Engineer: The target is a NeuB family protein from Leptospira, possibly a single domain of it: MHLLLSLKVPAIKIASGDITNKTLLLETAKSKLPVILSSGAADFFEVNRAISFLEKEGTDKLCLLHCVSLYPTPPEKTNLKVIETFKNLYPFPVGFSDHTIGNIAASIAVSLGACMIEKHFTLDRNLDGPDHGISANPEELKTVCENALIAWKMKGNGEKNLGRKK

The starting minibinder is: ELSIIINLGALLSSDNDEVEVTKDDDGRIIISVKNSDLEIIVVDDDGDAEFELTDDNQLIIRL

The two are predicted to dock like this:
Amino acid sequence: MHLLLSLKVPAIKIASGDITNKTLLLETAKSKLPVILSSGAADFFEVNRAISFLEKEGTDKLCLLHCVSLYPTPPEKTNLKVIETFKNLYPFPVGFSDHTIGNIAASIAVSLGACMIEKHFTLDRNLDGPDHGISANPEELKTVCENALIAWKMKGNGEKNLGRKK
Amino acid sequence: ELSIIINLGALLSSDNDEVEVTKDDDGRIIISVKNSDLEIIVVDDDGDAEFELTDDNQLIIRL
Repeated sequence: MHLLLSLKVPAIKIASGDITNKTLLLETAKSKLPVILSSGAADFFEVNRAISFLEKEGTDKLCLLHCVSLYPTPPEKTNLKVIETFKNLYPFPVGFSDHTIGNIAASIAVSLGACMIEKHFTLDRNLDGPDHGISANPEELKTVCENALIAWKMKGNGEKNLGRKK
Repeated sequence: ELSIIINLGALLSSDNDEVEVTKDDDGRIIISVKNSDLEIIVVDDDGDAEFELTDDNQLIIRL
């Protein structure tokens, strides 16, 4: 973490496995850098405790990512409506860390209010290691990114025009 | 604003797998992998996208 600060890292990402690590949370908050917090397998109480600790110790910019700790995450377990739940509970931005196969989940997440999408990238899914199997290959990554941007633009402002417009 | 995080951690765990990120004259963000002829284009309609590559191998694109 100290090395990352000296290299001007724009944000610190805290994985869900680290969400109860008070030493890491304290050093993160002291950095005054923006924090990206992944919820993963943490329950709602653990997420709230980490947020409260970070804010108490000095963090003023947070983004909370919904993610599911299934690798890959099947469609019926993705539960993208948690994005809306987080948006209703918290005043800071919400995102989605996408462990699904394919390109649909990120675009739906954007439609539900996510403004940050995380996707893992690999050249070859057949390499050893847990992250390669759930990572997007180059063509899949391009599609995920393009579709997320299209979905972002399609959201609009929600105003329905009634008759003539001026 | 929309941000996209591309986690390059699995790809860049080897010293031989390097990534270069550039923005071309049309405002496209291009990811080039050094040990491959592959280029990935992340298109931004407005050409205003910014990117940052972190020490922990995350590419953050703000669109």

Analyst: All structures and binding outcomes here are computed predictions, not experimental measurements.

Engineer: The first trial is p.Ile5Thr. In the binder's first strand, Ile5 rests against target Ile36, Met116 and Glu118, and its backbone hydrogen-bonds to Ile117 and Lys119. How does the edit alter predicted recognition?

Analyst: Predicted recognition worsens sharply. Threonine is smaller and more polar, but the variant has no reliable placement on the target, so there are no contacts to explain the drop.

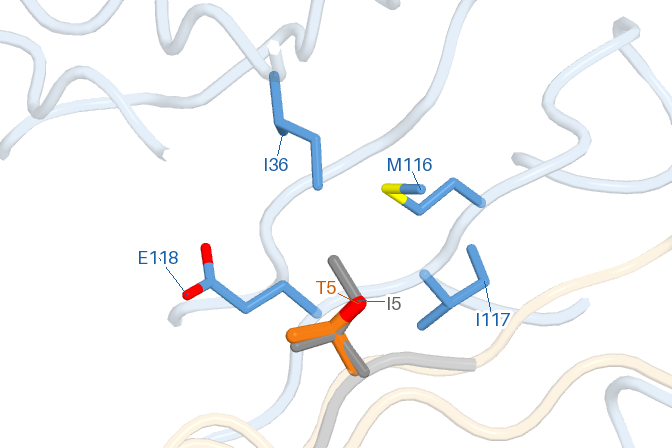
Binder edit p.Ile5Thr beside target Ile36, Met116, Ile117 and Glu118, with the old side chain gray, the new one orange and target residues blue. Throughout, dashed lines are the polar contacts of just the one model drawn; some don't hold up in repeat predictions, and the text doesn't count them.

Engineer: Next come p.Glu1Ile and p.Ile40Phe. Binder Glu1 grazes target Cys115 and Trp152, while Ile40, in strand four, meets target Phe121 and Pro138. Is the variant predicted to bind less well than the running best?

Analyst: Yes, much weaker binding is predicted, and the binding mode is uncertain. A phenyl ring may crowd position 40, though either edit could be responsible.

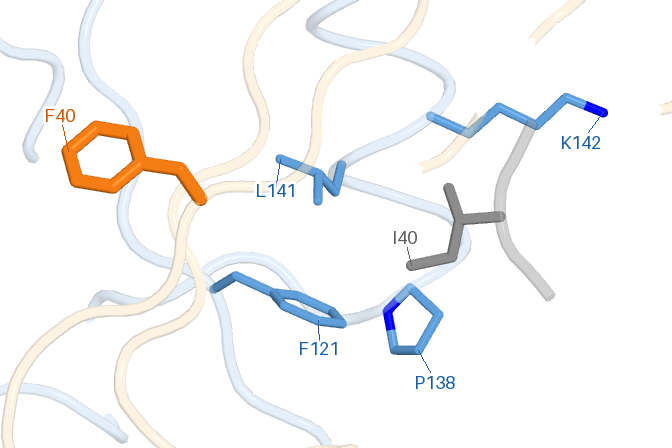
Edit p.Ile40Phe, overlaid on the earlier pose, with target Phe121, Pro138, Leu141 and Lys142.

Engineer: Take p.Asn35Leu with p.Asp44Ser, both in binder loops with no steady hold on the target. Is the prediction a stronger binder, a weaker binder or no change?

Analyst: A far weaker binder is predicted, with no dependable pose. The contacts don't explain it. Asparagine and aspartate often stabilise turns, so the binder's own shape may suffer.

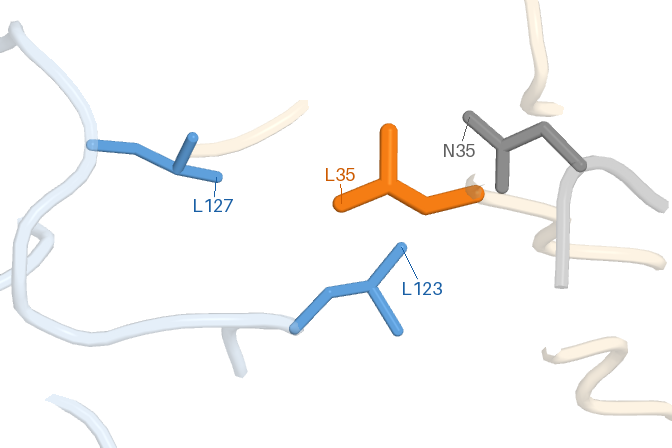
Edit p.Asn35Leu with target Leu123 and Leu127.

Engineer: Now p.Ser3Arg and p.Leu8Arg. Binder Ser3 touches target Met116 and makes backbone bonds to Cys115 and Ile117; Leu8, just past the first strand, leans on target Phe121. Does the variant gain or lose predicted affinity?

Analyst: It loses a great deal of predicted affinity and cannot be placed with confidence. Long, charged side chains plausibly suit these nonpolar neighbours poorly, but neither edit is tested alone.

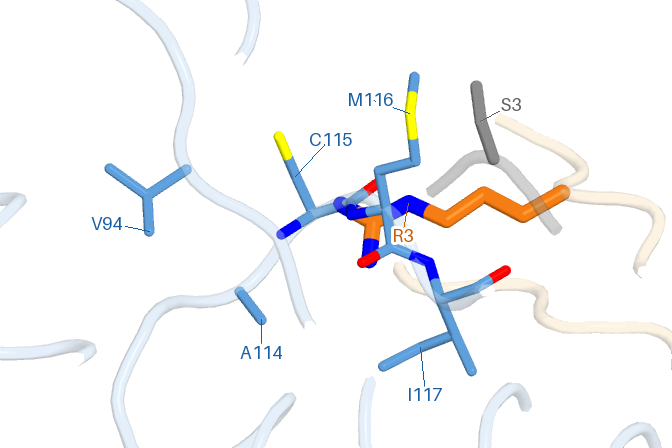
Edit p.Ser3Arg, overlaid on the earlier pose, with target Val94, Ala114, Cys115, Met116 and Ile117.

Engineer: Binder Ile4, in the first strand, sits against Cys145 on a target helix. If the binder carried p.Ile4Met, would modelled binding get stronger?

Analyst: No, it is predicted to weaken, and the pose becomes uncertain. Methionine is also nonpolar but flexible and unbranched, so isoleucine's particular shape may matter.

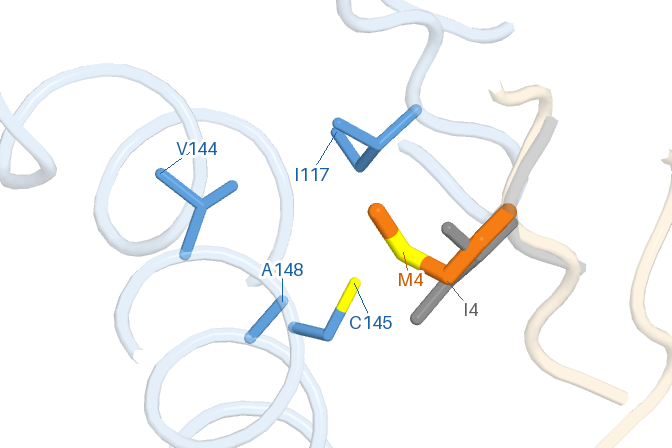
Edit p.Ile4Met with target Ile117, Val144, Cys145 and Ala148.

Engineer: Consider p.Asn7Asp with p.Leu63Pro. Binder Asn7 hydrogen-bonds to target Glu118, touches His120 and pairs its backbone with Lys119 and Phe121. Leu63, ending the binder's last strand, contacts target Leu149. What happens to recognition?

Analyst: It worsens greatly in the prediction, leaving no trustworthy pose. Aspartate could repel Glu118, and proline could disturb the strand's end; this trial can't separate them.

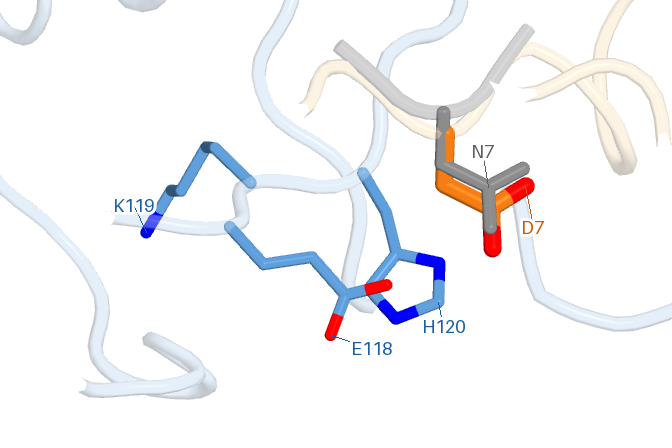
Edit p.Asn7Asp with target Glu118, Lys119 and His120.

Engineer: What about p.Glu1Ile with p.Ile4Val? Binder Glu1 only brushes target Cys115 and Trp152, and Ile4 meets target Cys145. Is the variant expected to bind less well?

Analyst: Yes, far weaker binding is predicted, again without a settled pose. Valine keeps the branching but may fill the space less well. However, both variants carrying p.Glu1Ile fare badly, so that edit is also suspect.

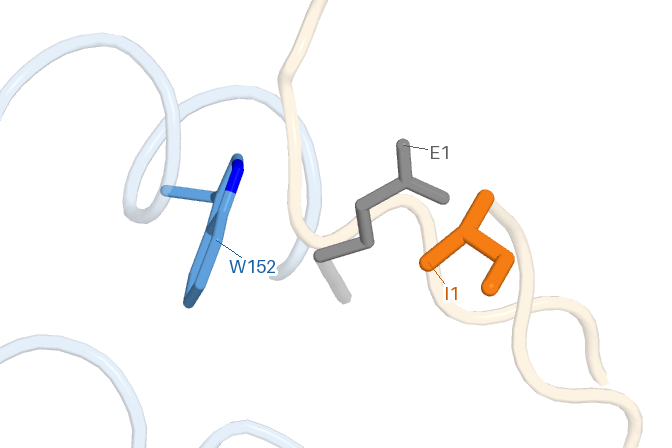
Edit p.Glu1Ile, overlaid on the earlier pose, with target Trp152.

Engineer: The next trial pairs p.Ile5Asp with p.Glu52Phe. Binder Ile5 lies against target Ile36, Met116 and Glu118; Glu52, in strand five, touches target Pro10. Is predicted binding stronger, weaker or unchanged?

Analyst: Essentially no predicted change, so the starting design remains the running best. Asp5 keeps the backbone bonds and the Met116 contact, but loses Ile36 and brings like charge near Glu118. Binder Leu38 also loses target Pro138. Phe52 still meets Pro10, and a ring against proline might compensate. Why aspartate passes here when threonine alone doesn't is unresolved.

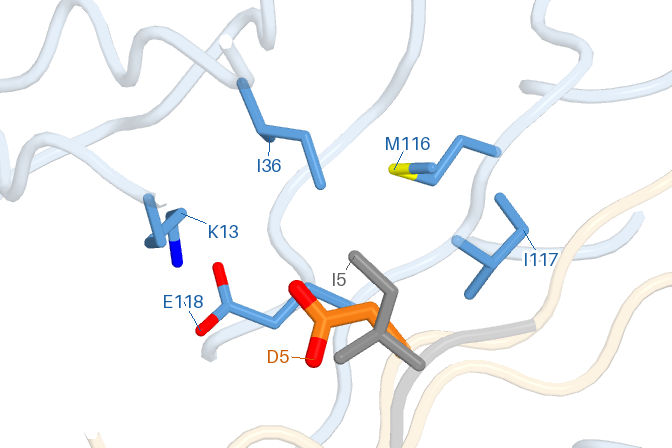
Edit p.Ile5Asp with target Lys13, Ile36, Met116, Ile117 and Glu118.

Engineer: Then p.Ser3Thr with p.Ile40Val. Binder Ser3 pairs with the target's strand beside Met116, and Ile40 touches target Phe121 and Pro138. Is computed affinity gained or lost?

Analyst: It gains predicted affinity, and both edits enter the running best. Thr3 keeps serine's contacts, and Val40 keeps Pro138 but leaves Phe121. Binder Ile31 now reaches Phe121, while Leu2 loses target Ala148. Threonine favors strands and valine may let the surfaces settle together, but the credit can't be divided.

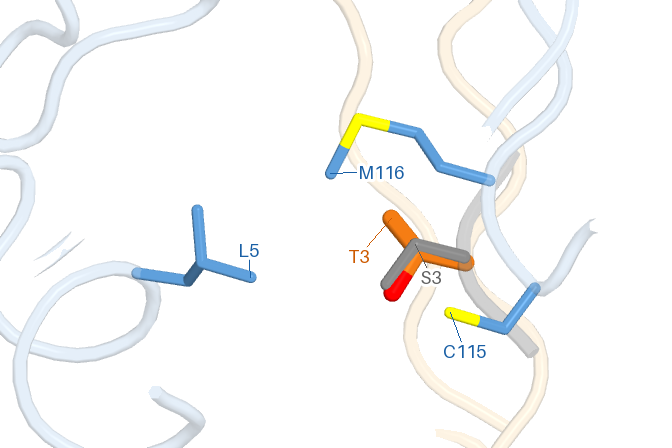
Edit p.Ser3Thr with target Leu5, Cys115 and Met116.

Engineer: Binder Asn7 still hydrogen-bonds to target Glu118. With p.Asn7Asp alone, would modelled binding get stronger?

Analyst: No, the prediction is that it weakens. The backbone pairing and His120 contact survive, but the bond to Glu118 gives way to neighbouring negative charges. Asparagine's amide can donate a hydrogen bond and charged aspartate cannot, which likely explains the loss.

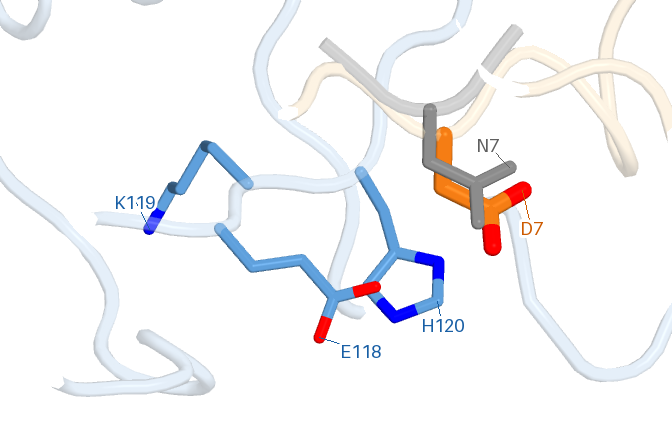
Edit p.Asn7Asp with target Glu118, Lys119 and His120.

Engineer: Binder Ser14 is in a loop with no lasting target contact. How does p.Ser14Glu alter recognition?

Analyst: Predicted recognition is about unchanged, and the edit isn't kept. Glutamate finds no steady partner either, so its charge probably stays in solvent.

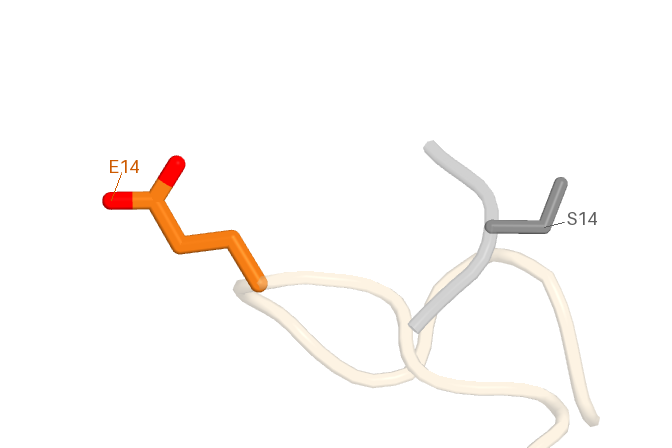
Edit p.Ser14Glu, with the old binder overlaid on the new pose and no target residue close enough to draw.

Engineer: Now p.Leu2Phe with p.Ile41Thr. Binder Leu2, opening the first strand, contacts target Cys115, Leu149 and Trp152. Ile41, in strand four, skims target Lys142. Is weaker binding predicted?

Analyst: No, better binding is predicted, and both edits carry forward. Phe2 keeps those partners and adds Val110, Ile117 and Ala148, while binder Ile4 also reaches Ile117. Thr41 remains marginal. The ring seems to fill a nonpolar pocket between target strand and helices more fully, although it isn't tested alone.

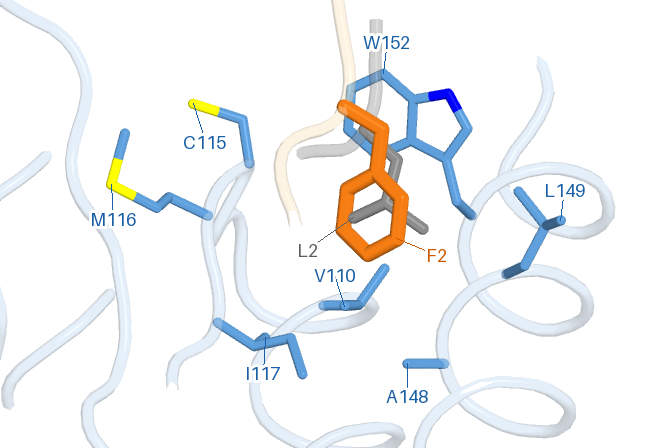
Edit p.Leu2Phe with target Val110, Cys115, Met116, Ile117, Ala148, Leu149 and Trp152.

Engineer: Binder Leu38, in strand four, rests on target Pro138. Is p.Leu38Val modelled as a stronger binder, a weaker one or no change?

Analyst: A stronger binder is predicted, and it becomes the running best. Val38 retains Pro138 and adds target Leu123. Binder Val33 gains target Phe121, and Val40 gains Lys142. A shorter, strand-favoring side chain probably lets this sheet fit more snugly.

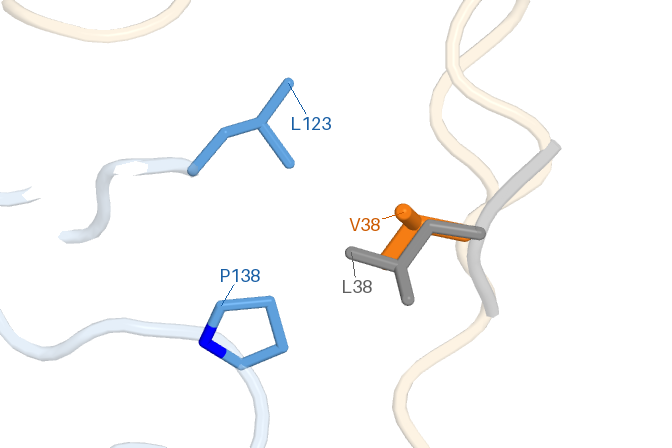
Edit p.Leu38Val with target Leu123 and Pro138.

Engineer: Take p.Asn7Asp with p.Leu59Arg. Binder Asn7 bonds to target Glu118, whereas Leu59, in the last strand, makes no consistent target contact. Does computed affinity rise or fall?

Analyst: Predicted affinity falls steeply, and no credible pose emerges. Asp7 is already unfavorable alone, but the larger drop suggests that Arg59 may contribute.

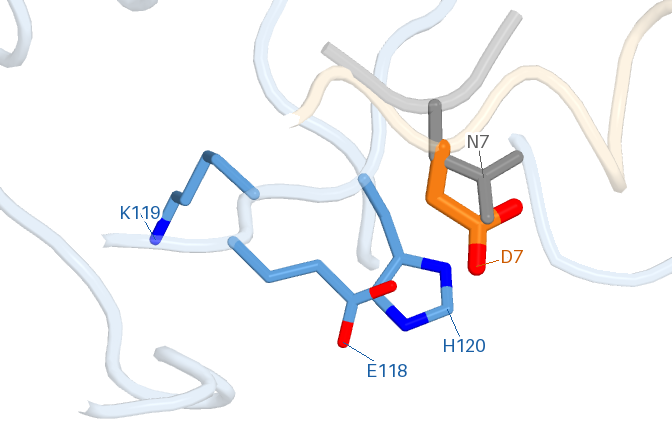
Edit p.Asn7Asp with target Glu118, Lys119 and His120.

Engineer: Next are p.Phe2Gly and p.Thr3Leu. Binder Phe2 sits among target Val110, Cys115, Ala148, Leu149 and Trp152; Thr3 pairs with the target's strand and touches Met116. Would predicted binding strengthen?

Analyst: No, it is modelled to weaken. Leu3 keeps threonine's contacts, but Gly2 only grazes Cys115 and Trp152. Binder Ile4 and Leu63 pick up Trp152, and Ile4 loses Ile117. The emptied pocket is the likelier cause, though the edits come together.

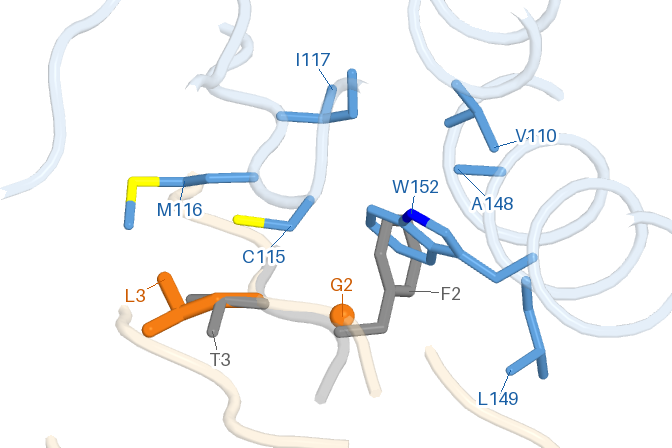
Edits p.Phe2Gly and p.Thr3Leu with target Val110, Cys115, Met116, Ile117, Ala148, Leu149 and Trp152.

Engineer: In binder strand three, Ile31 and Val33 both contact target Phe121, and Val33 also meets Leu123. How do p.Ile31Arg and p.Val33Leu affect recognition?

Analyst: Predicted recognition is much poorer, with the placement in doubt. Arginine may bring charge into a nonpolar cluster, leucine may crowd it, or both.

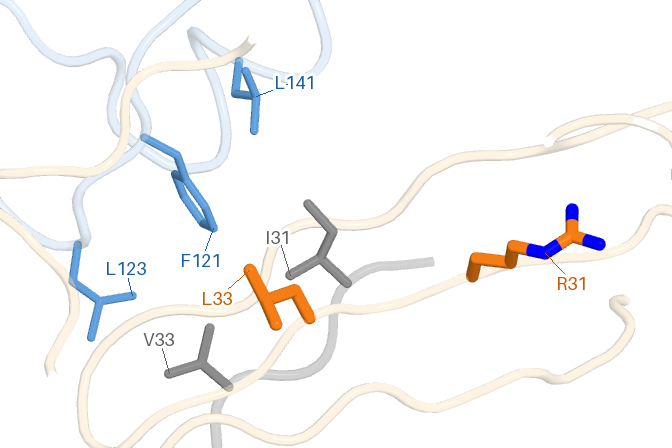
Edits p.Ile31Arg and p.Val33Leu, overlaid on the earlier pose, with target Phe121, Leu123 and Leu141.

Engineer: Binder Ser14 now brushes target His132. Is weaker binding predicted for p.Ser14Glu in this setting?

Analyst: No, comparable binding is predicted, and serine stays. Glu14 touches His132 just as lightly, so the position seems peripheral.

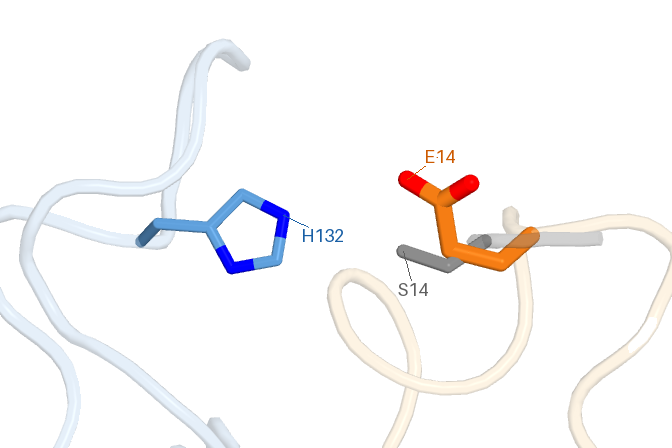
Edit p.Ser14Glu with target His132.

Engineer: Consider p.Phe2Trp with p.Ile31Thr. Binder Phe2 occupies the pocket by target Trp152, and Ile31 lies against target Phe121. Is modelled binding stronger, weaker or unchanged?

Analyst: Much weaker, by prediction, and without a reliable pose. Tryptophan may overfill the pocket, or threonine may give Phe121 too little nonpolar surface. Neither is isolated.

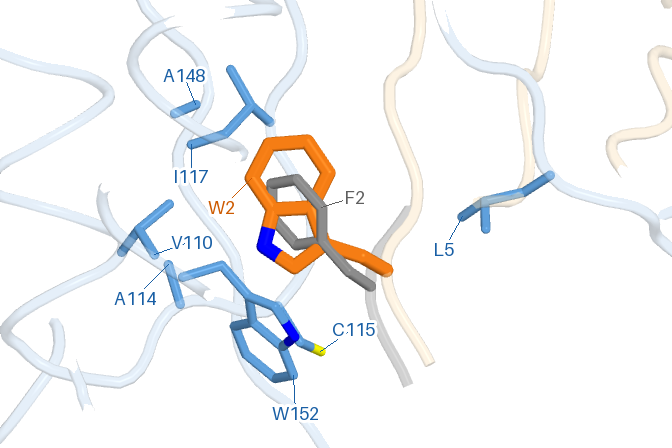
Edit p.Phe2Trp, overlaid on the earlier pose, with target Leu5, Val110, Ala114, Cys115, Ile117, Ala148 and Trp152.

Engineer: Binder Leu59 has no steady target partner. Does p.Leu59Arg alone gain or lose computed affinity?

Analyst: It loses predicted affinity heavily. Arg59 has no steady partner either, yet the pose shifts. Binder Ile4, Ile31 and Val42 lose target Ile117, Phe121 and Leu141 respectively, while binder Phe2, Asn7 and Leu11 gain packing with target Ile117, Glu118 and Thr122. Leu59 may support the binder's own core, which would also fit the earlier trial containing this edit.

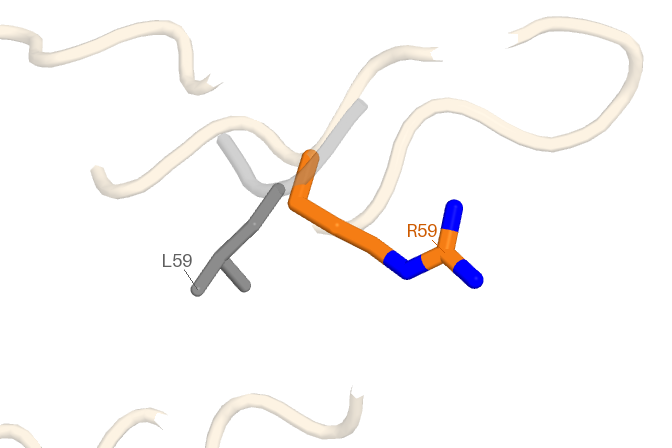
Edit p.Leu59Arg, with no target residue close enough to draw.

Engineer: Which design is best overall, and what does this target want?

Analyst: The best carries p.Leu2Phe, p.Ser3Thr, p.Leu38Val, p.Ile40Val and p.Ile41Thr. It is predicted to bind far better than the start, with a confident interface: EFTIIINLGALLSSDNDEVEVTKDDDGRIIISVKNSDVEVTVVDDDGDAEFELTDDNQLIIRL

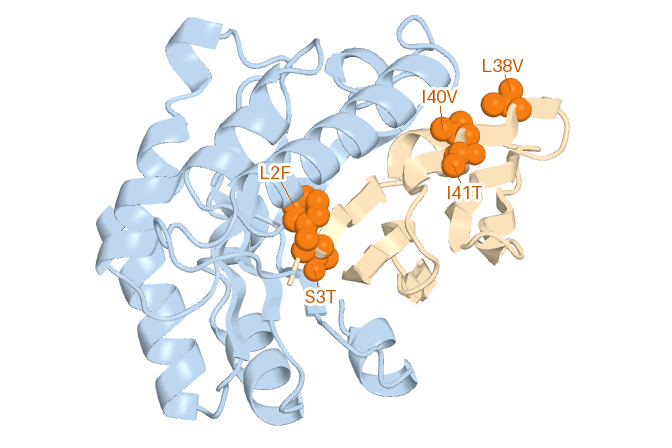
The whole final complex, with the target pale blue, the binder pale orange and side chains that differ from the start as orange spheres.

The predictions favor a first strand that pairs with target Cys115 through Phe121, using the backbone of binder positions 3, 5 and 7. Along it, they favor phenylalanine at 2 for the pocket by Trp152, threonine at 3, isoleucine at 4 and 5, and neutral asparagine at 7 facing Glu118.

They also favor a nonpolar surface over target Phe121, Leu123, Pro138 and Leu141. Binder Ile6, Leu8, Leu11, Ile31, Val33 and Val42 supply it, along with compact valines at 38 and 40. Binder Asp45 keeps a salt bridge to target Lys153, though its value is untested. Among the retained edits, only p.Leu38Val shows its benefit alone.

The clearest things to avoid are methionine at 4, threonine at 5, aspartate at 7 and arginine at 59. Paired edits also caution against glycine or tryptophan at 2, and added charge or bulk around target Phe121. Finally, the predictions favor care with residues that never touch the target, since they may hold the binding surface in shape.